Antibody Fv mutations against a Runella lipocalin-like protein

Target, the lipocalin-like domain-containing protein from Runella: MKSSSSIRNALFFVAFTLLFFSCQKEVEPSLADQVAGEYTGTYYTVGTTRISLPATNAAGVVATSKISVTKVGDESANFKVTFTLTDKAGKAADSFQTYDGLILKKTTTGEIEGYQGSTKLVTFINGELGVIAPDPTPSKTVVFYGKKN

Starting Fv, with heavy (HC) and light (LC) chains each numbered sequentially: VH: EVQLQESGPSLVKPSQTLSLTCSVTGDKEPNPFRSWIRKFPGNKLEYMGYIDFMGDTDYHPSLKSRISITRDTSKNQYYLQLNSVTTEDTATYYCARHDYPYWGQGTSVTVSS VL: DIVLTQSPATLSVTPGDSVSLSCRASQSVSNYLHWYQQKSHESPRLLIKYASTLESGIPSRFSGSGSGTDFTLSINSVETEDFGMYFCQQTDSDLPTFGGGTKLEIK

All structures and binding changes here are computational predictions, not measurements.

Trial 1. HC G55H/LC T91N is predicted to strongly destabilize the complex. In the starting design, LC T91 in CDR-L3 hydrogen-bonds to the target loop at P136 and T137, while HC G55 only grazes target N57 (residues without HC or LC are the target's). The variant has no reliable pose. Asparagine may fit the loop poorly, or histidine may crowd CDR-H2.

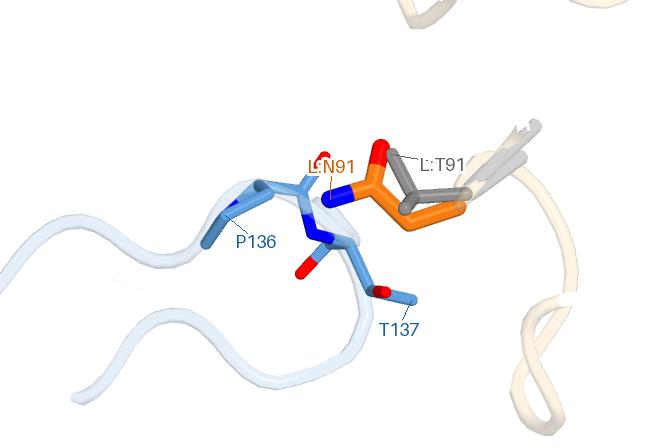
LC T91N near P136 and T137, overlaid on the earlier pose, with the old side chain gray, the new one orange and target residues blue. These views use one predicted model apiece and draw its polar contacts as dashes; only those that persist from model to model count as bonds in the text.

Trial 2. LC Y32I/T91K is expected to hurt. LC Y32 in CDR-L1 rests against P138, a pairing that suits a flat aromatic ring. The mutations remove that ring and put a long cation in place of the loop-binding threonine. No dependable pose emerges to show which matters more.

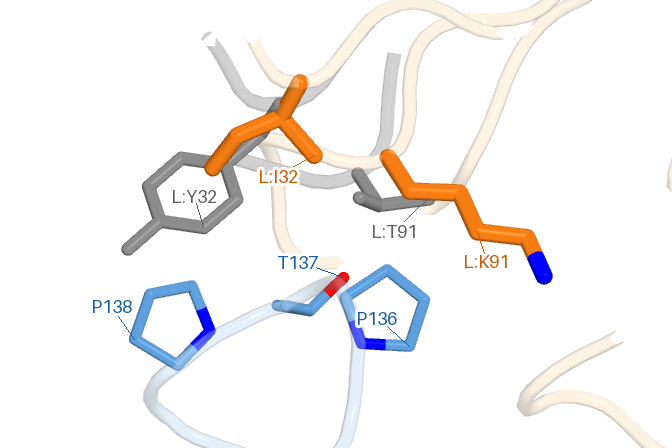
LC T91K and LC Y32I with target P136, T137 and P138.

Trial 3. A large destabilization is predicted for HC H98Y/LC Y32F. HC H98 in CDR-H3 hydrogen-bonds to D135 and T137 and lies against K140. The model cannot place the variant with confidence. Tyrosine may be too bulky here, though the hydroxyl lost from LC Y32 could also contribute.

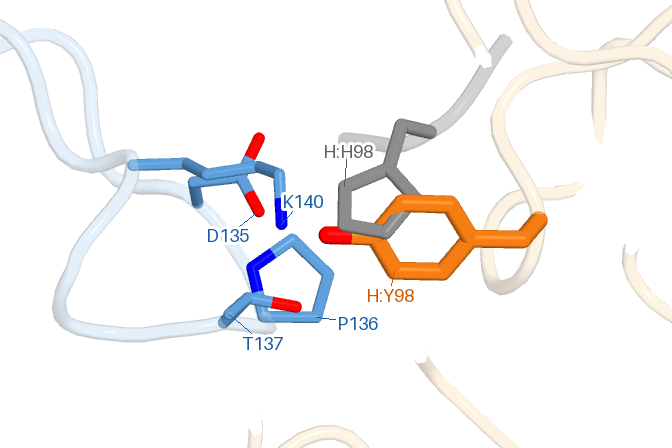
HC H98Y overlaid on the earlier pose, with target D135, P136, T137 and K140.

Trial 4. HC P30A/LC Y32W is expected to hurt badly. HC P30 in CDR-H1 nestles against S95, F96, Q97 and F144 on the target's strands. Alanine offers less surface and rigidity, while tryptophan needs more room beside P138. Either could be responsible, and the variant's pose is uncertain.

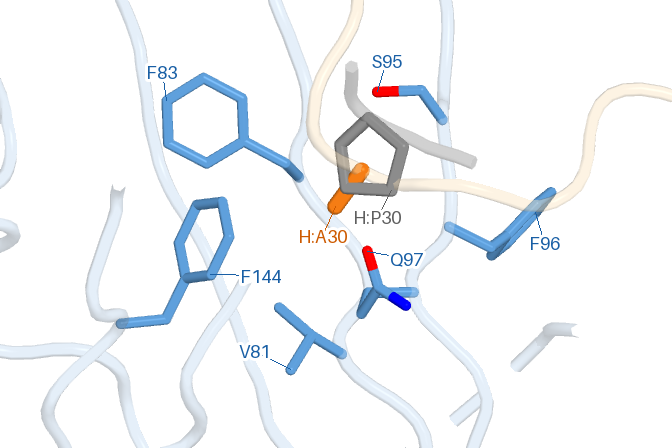
HC P30A with target F83, S95, F96, Q97 and F144.

Trial 5. HC P32R/Y50R is predicted to strongly stabilize the complex and becomes the incumbent. HC P32 touched V142, whereas the arginine hydrogen-bonds to the P134 backbone. HC R50 in CDR-H2 keeps the tyrosine's contact with K140 but brings a like charge close to it. Meanwhile, HC D58 gains a salt bridge to K140. The new polar contacts plausibly outweigh the repulsion, though neither mutation is isolated.

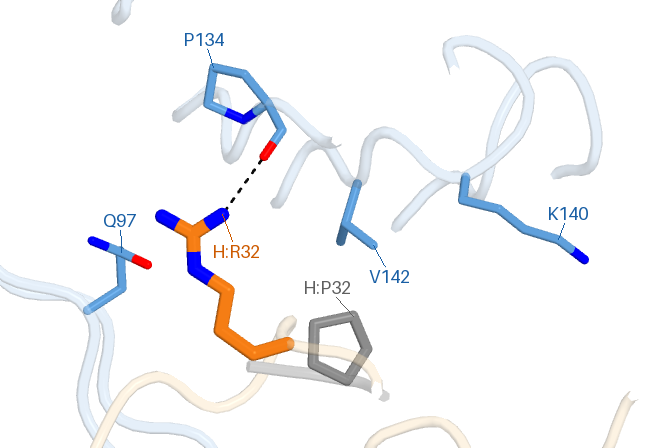
HC P32R with target Q97, P134, K140 and V142.

Trial 6. HC Y100F/LC D92L is expected to help, and it replaces the incumbent. HC Y100 in CDR-H3 had no consistent contact, but phenylalanine settles against P136. LC D92 only brushed T137 and P138, while leucine sits against P138. Both mutations offer nonpolar surface to proline rings, which may explain the gain. The close charge clash between HC R50 and K140 also disappears.

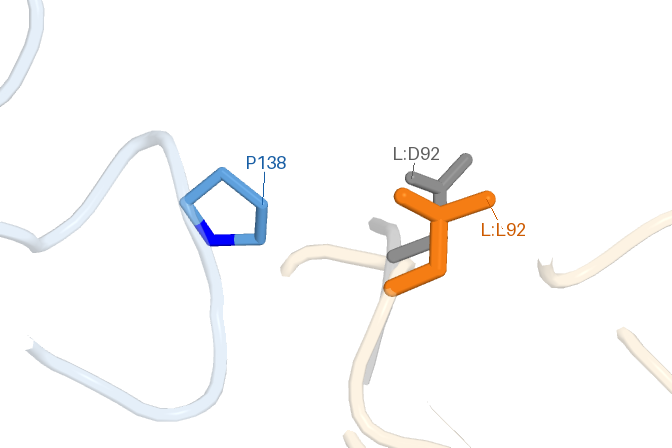
LC D92L beside target P138.

Trial 7. HC F53L/H98N/P101I leaves predicted stability about the same, so the incumbent stays. Leucine at HC 53 in CDR-H2 keeps F83 and V142 but gives up Y44. HC N98 loses the hydrogen bond to D135, and HC 101 is out of steady contact before and after. HC F100 and LC L92 also leave their prolines. The contacts do not explain why these losses cost so little.

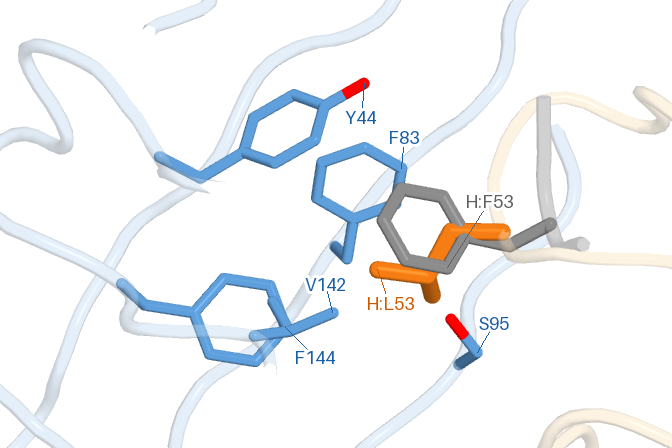
HC F53L with target Y44, F83, V142 and F144.

Trial 8. HC K28R/LC Y50F/LC T91I is predicted to destabilize the complex severely. In the incumbent, HC K28 pairs backbone to backbone with F96, and LC Y50 in CDR-L2 leans on P136. The variant lacks a trustworthy pose. Isoleucine retains threonine's branching but cannot hydrogen-bond through its side chain, making LC 91 a plausible but unproven cause.

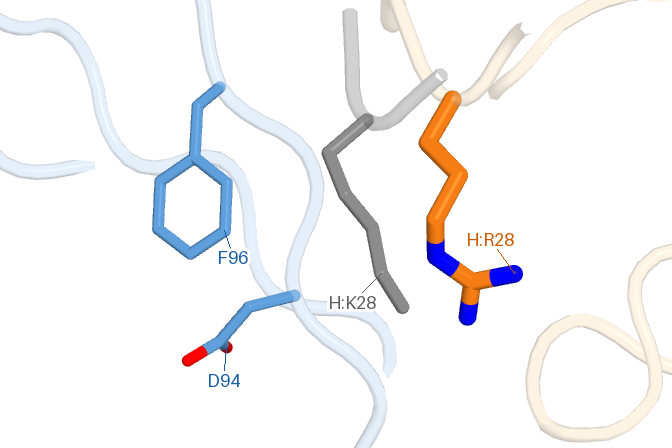
HC K28R with target D94 and F96.

Trial 9. HC R32Y/D58K is expected to hurt. By now HC R32 only skims Q97 and P134, and tyrosine makes no lasting contact. The charge reversal at HC 58 removes the salt bridge to K140, a likely cost. CDR-H1 also loses the hydrogen bonds from HC E29 to F96 and from HC N31 to Q97.

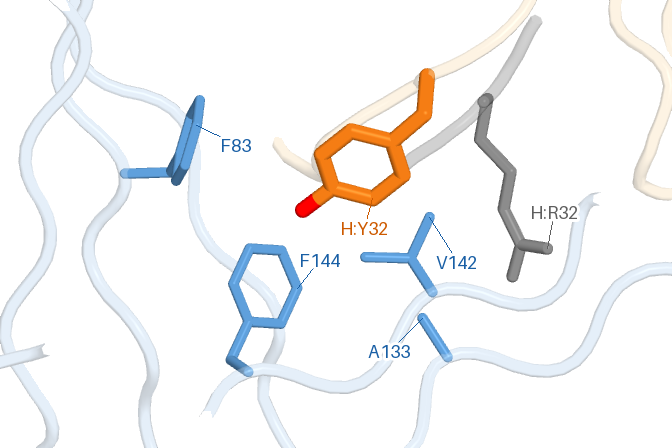
HC R32Y with target F83, A133, V142 and F144, the old binder overlaid on the new pose.

Trial 10. The model predicts that HC N31D/R50A/M54G destabilizes the complex. HC N31 hydrogen-bonded to Q97 and touched A133 and F144, but aspartate, charged and lacking the amide donor, disengages. HC A50 no longer reaches K140, and HC G54 forfeits methionine's contacts with A63 and F83. New contacts from HC F33 to V46 and HC H98 to K140 apparently do not compensate.

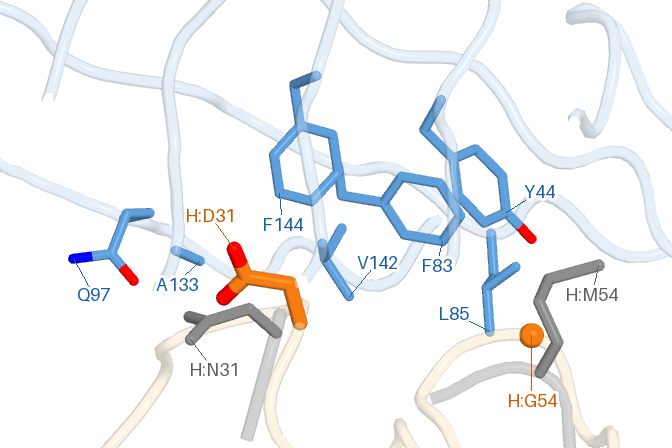
HC N31D and HC M54G with target Y44, F83, Q97, A133 and F144.

Trial 11. HC M54H/HC D99L/LC Y32D is expected to hurt considerably. Histidine only flanks the hydrophobic patch around F83, HC L99 drops aspartate's contact with P136, and LC D32 hardly reaches P138. The pose shifts, and HC K28 and HC E29 lose their backbone pairing with F96. HC K28 finds a salt bridge to target D100, seemingly a poor exchange.

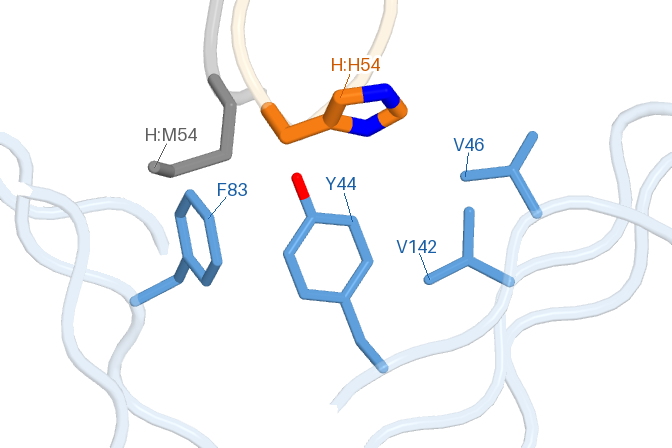
HC M54H with target Y44, V46, F83 and V142, the old binder overlaid on the new pose.

Trial 12. HC F53L/H98N/F100Y is expected to make little difference, and the incumbent is kept. HC L53 holds only F83, HC N98 loses the bond to D135, and the restored HC Y100 leaves P136. As in trial 7, the contacts thin without a clear penalty, which suggests that phenylalanine at HC 100 is not essential.

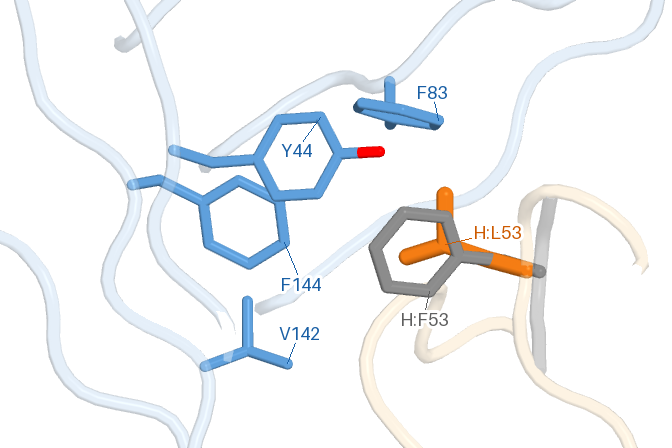
HC F53L with target Y44, F83, V142 and F144.

Trial 13. For HC F53R/LC T91D/LC L92F, the prediction is a sharply destabilized complex. Arginine brings charge to the position facing Y44, F83 and V142. Aspartate does the same beside the P136 backbone carbonyl, and phenylalanine adds bulk near P138. Burying either charge could be costly, but without a credible pose this remains inference.

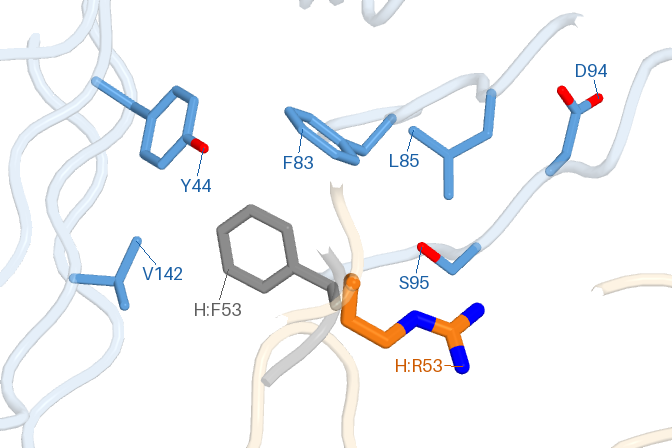
HC F53R with target Y44, F83, L85 and V142.

Trial 14. HC D58L/LC Y32L is expected to hurt greatly. LC L32 still reaches P138, although LC L92 loses it. Leucine at HC 58 cannot form the salt bridge, and HC R50 again sits close to K140, suggesting that the aspartate was buffering those positive charges. The CDR-H1 hydrogen bonds lost in trial 9 go here too.

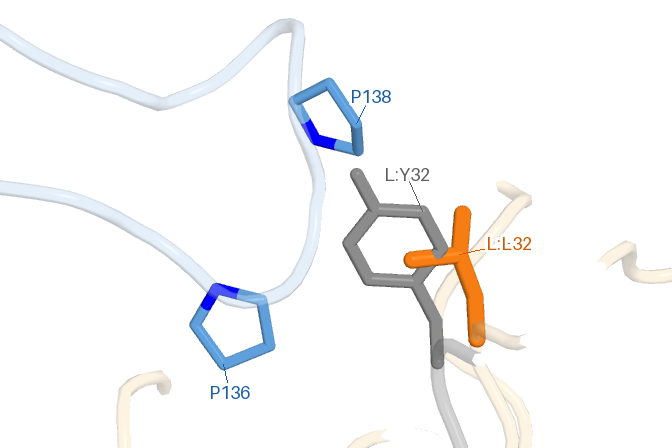
LC Y32L with target P136 and P138.

Trial 15. HC F33Y/LC Y32V is predicted to destabilize the complex. HC F33 in CDR-H1 lay against K140, whereas tyrosine contacts D135 instead. LC V32 keeps P138, but LC L92 loses it and HC N31 leaves F144. Poorer coverage of K140 and P138 may outweigh the contacts CDR-H2 gains with Y44 and F144.

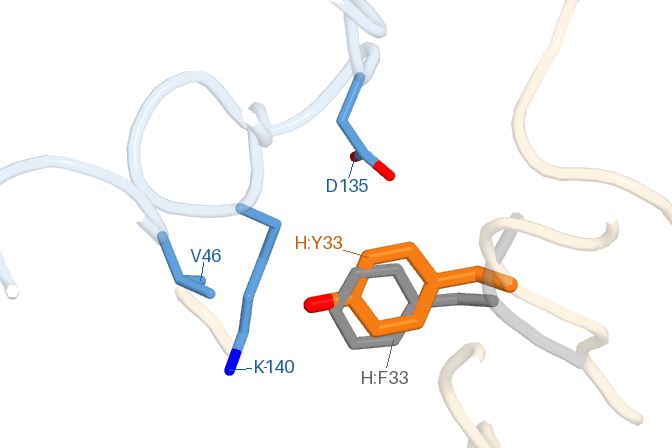
HC F33Y with target V46, D135 and K140.

Trial 16. HC E29I/R50Y/F53L is expected to help greatly and becomes the incumbent. HC Y50 returns against K140 without a positive charge, and HC L53 trades Y44 for F144 while keeping F83 and V142. HC I29 makes no steady contact, and the backbone pairing with F96 is lost. Instead, HC K28 meets S95, HC P30 meets L85, and the HC N31 backbone bonds to Q97. HC F53L appeared in the neutral trials 7 and 12, so charge relief or a rearranged CDR-H1 may matter more, but no mutation is isolated.

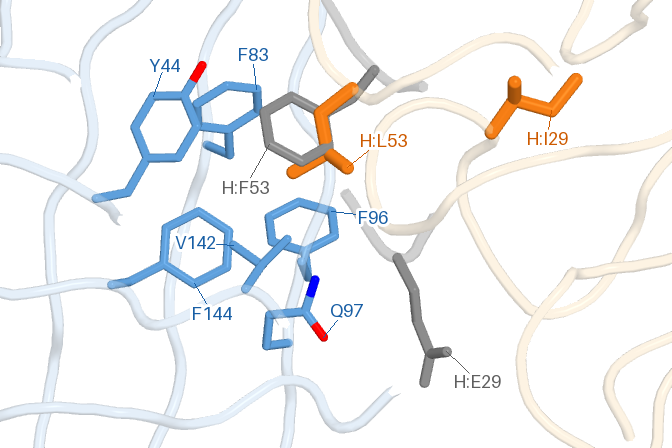
HC F53L and HC E29I with target Y44, F83, F96, Q97, V142 and F144.

The best design carries HC E29I/P32R/F53L/Y100F and LC D92L, with HC 50 back to tyrosine. It has a confidently modelled interface and is predicted to be far more stable as a complex than the start.

Final Fv: VH: EVQLQESGPSLVKPSQTLSLTCSVTGDKIPNRFRSWIRKFPGNKLEYMGYIDLMGDTDYHPSLKSRISITRDTSKNQYYLQLNSVTTEDTATYYCARHDFPYWGQGTSVTVSS VL: DIVLTQSPATLSVTPGDSVSLSCRASQSVSNYLHWYQQKSHESPRLLIKYASTLESGIPSRFSGSGSGTDFTLSINSVETEDFGMYFCQQTLSDLPTFGGGTKLEIK

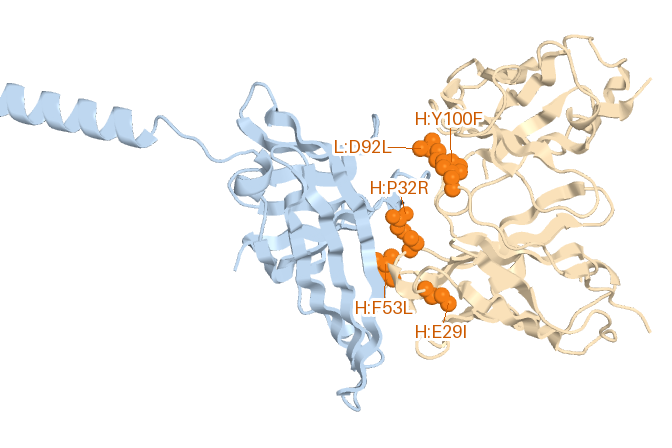
The whole final complex, with the target pale blue, the binder pale orange and side chains that differ from the start as orange spheres.

The predictions favor a binder that grips both the target's strands and the D135–K140 segment. On the strands, they favor hydrophobic side chains at HC 53 (leucine or phenylalanine, against F83 and V142) and HC 54 (methionine, near A63). HC P30 covers L85 and S95, while HC N31 and HC R32 hydrogen-bond to Q97.

Along the segment, the predictions favor a small hydroxyl at LC 91 for the P136 backbone, and aromatic rings at LC 32 and LC 50 against the prolines. Nonpolar residues at HC 100 and LC 92 may add to this. HC H98 bonds to D135, although asparagine appears tolerated. K140 suits uncharged aromatics at HC 33 and HC 50, plus a nearby carboxylate, supplied by HC D58 in earlier incumbents and LC D94 in the final design.

The predictions argue against replacing LC T91, LC Y32 or HC D58, putting charge at HC 53, and leaving an uncompensated cation beside K140. Every trial combines mutations, so each of these preferences is an inference.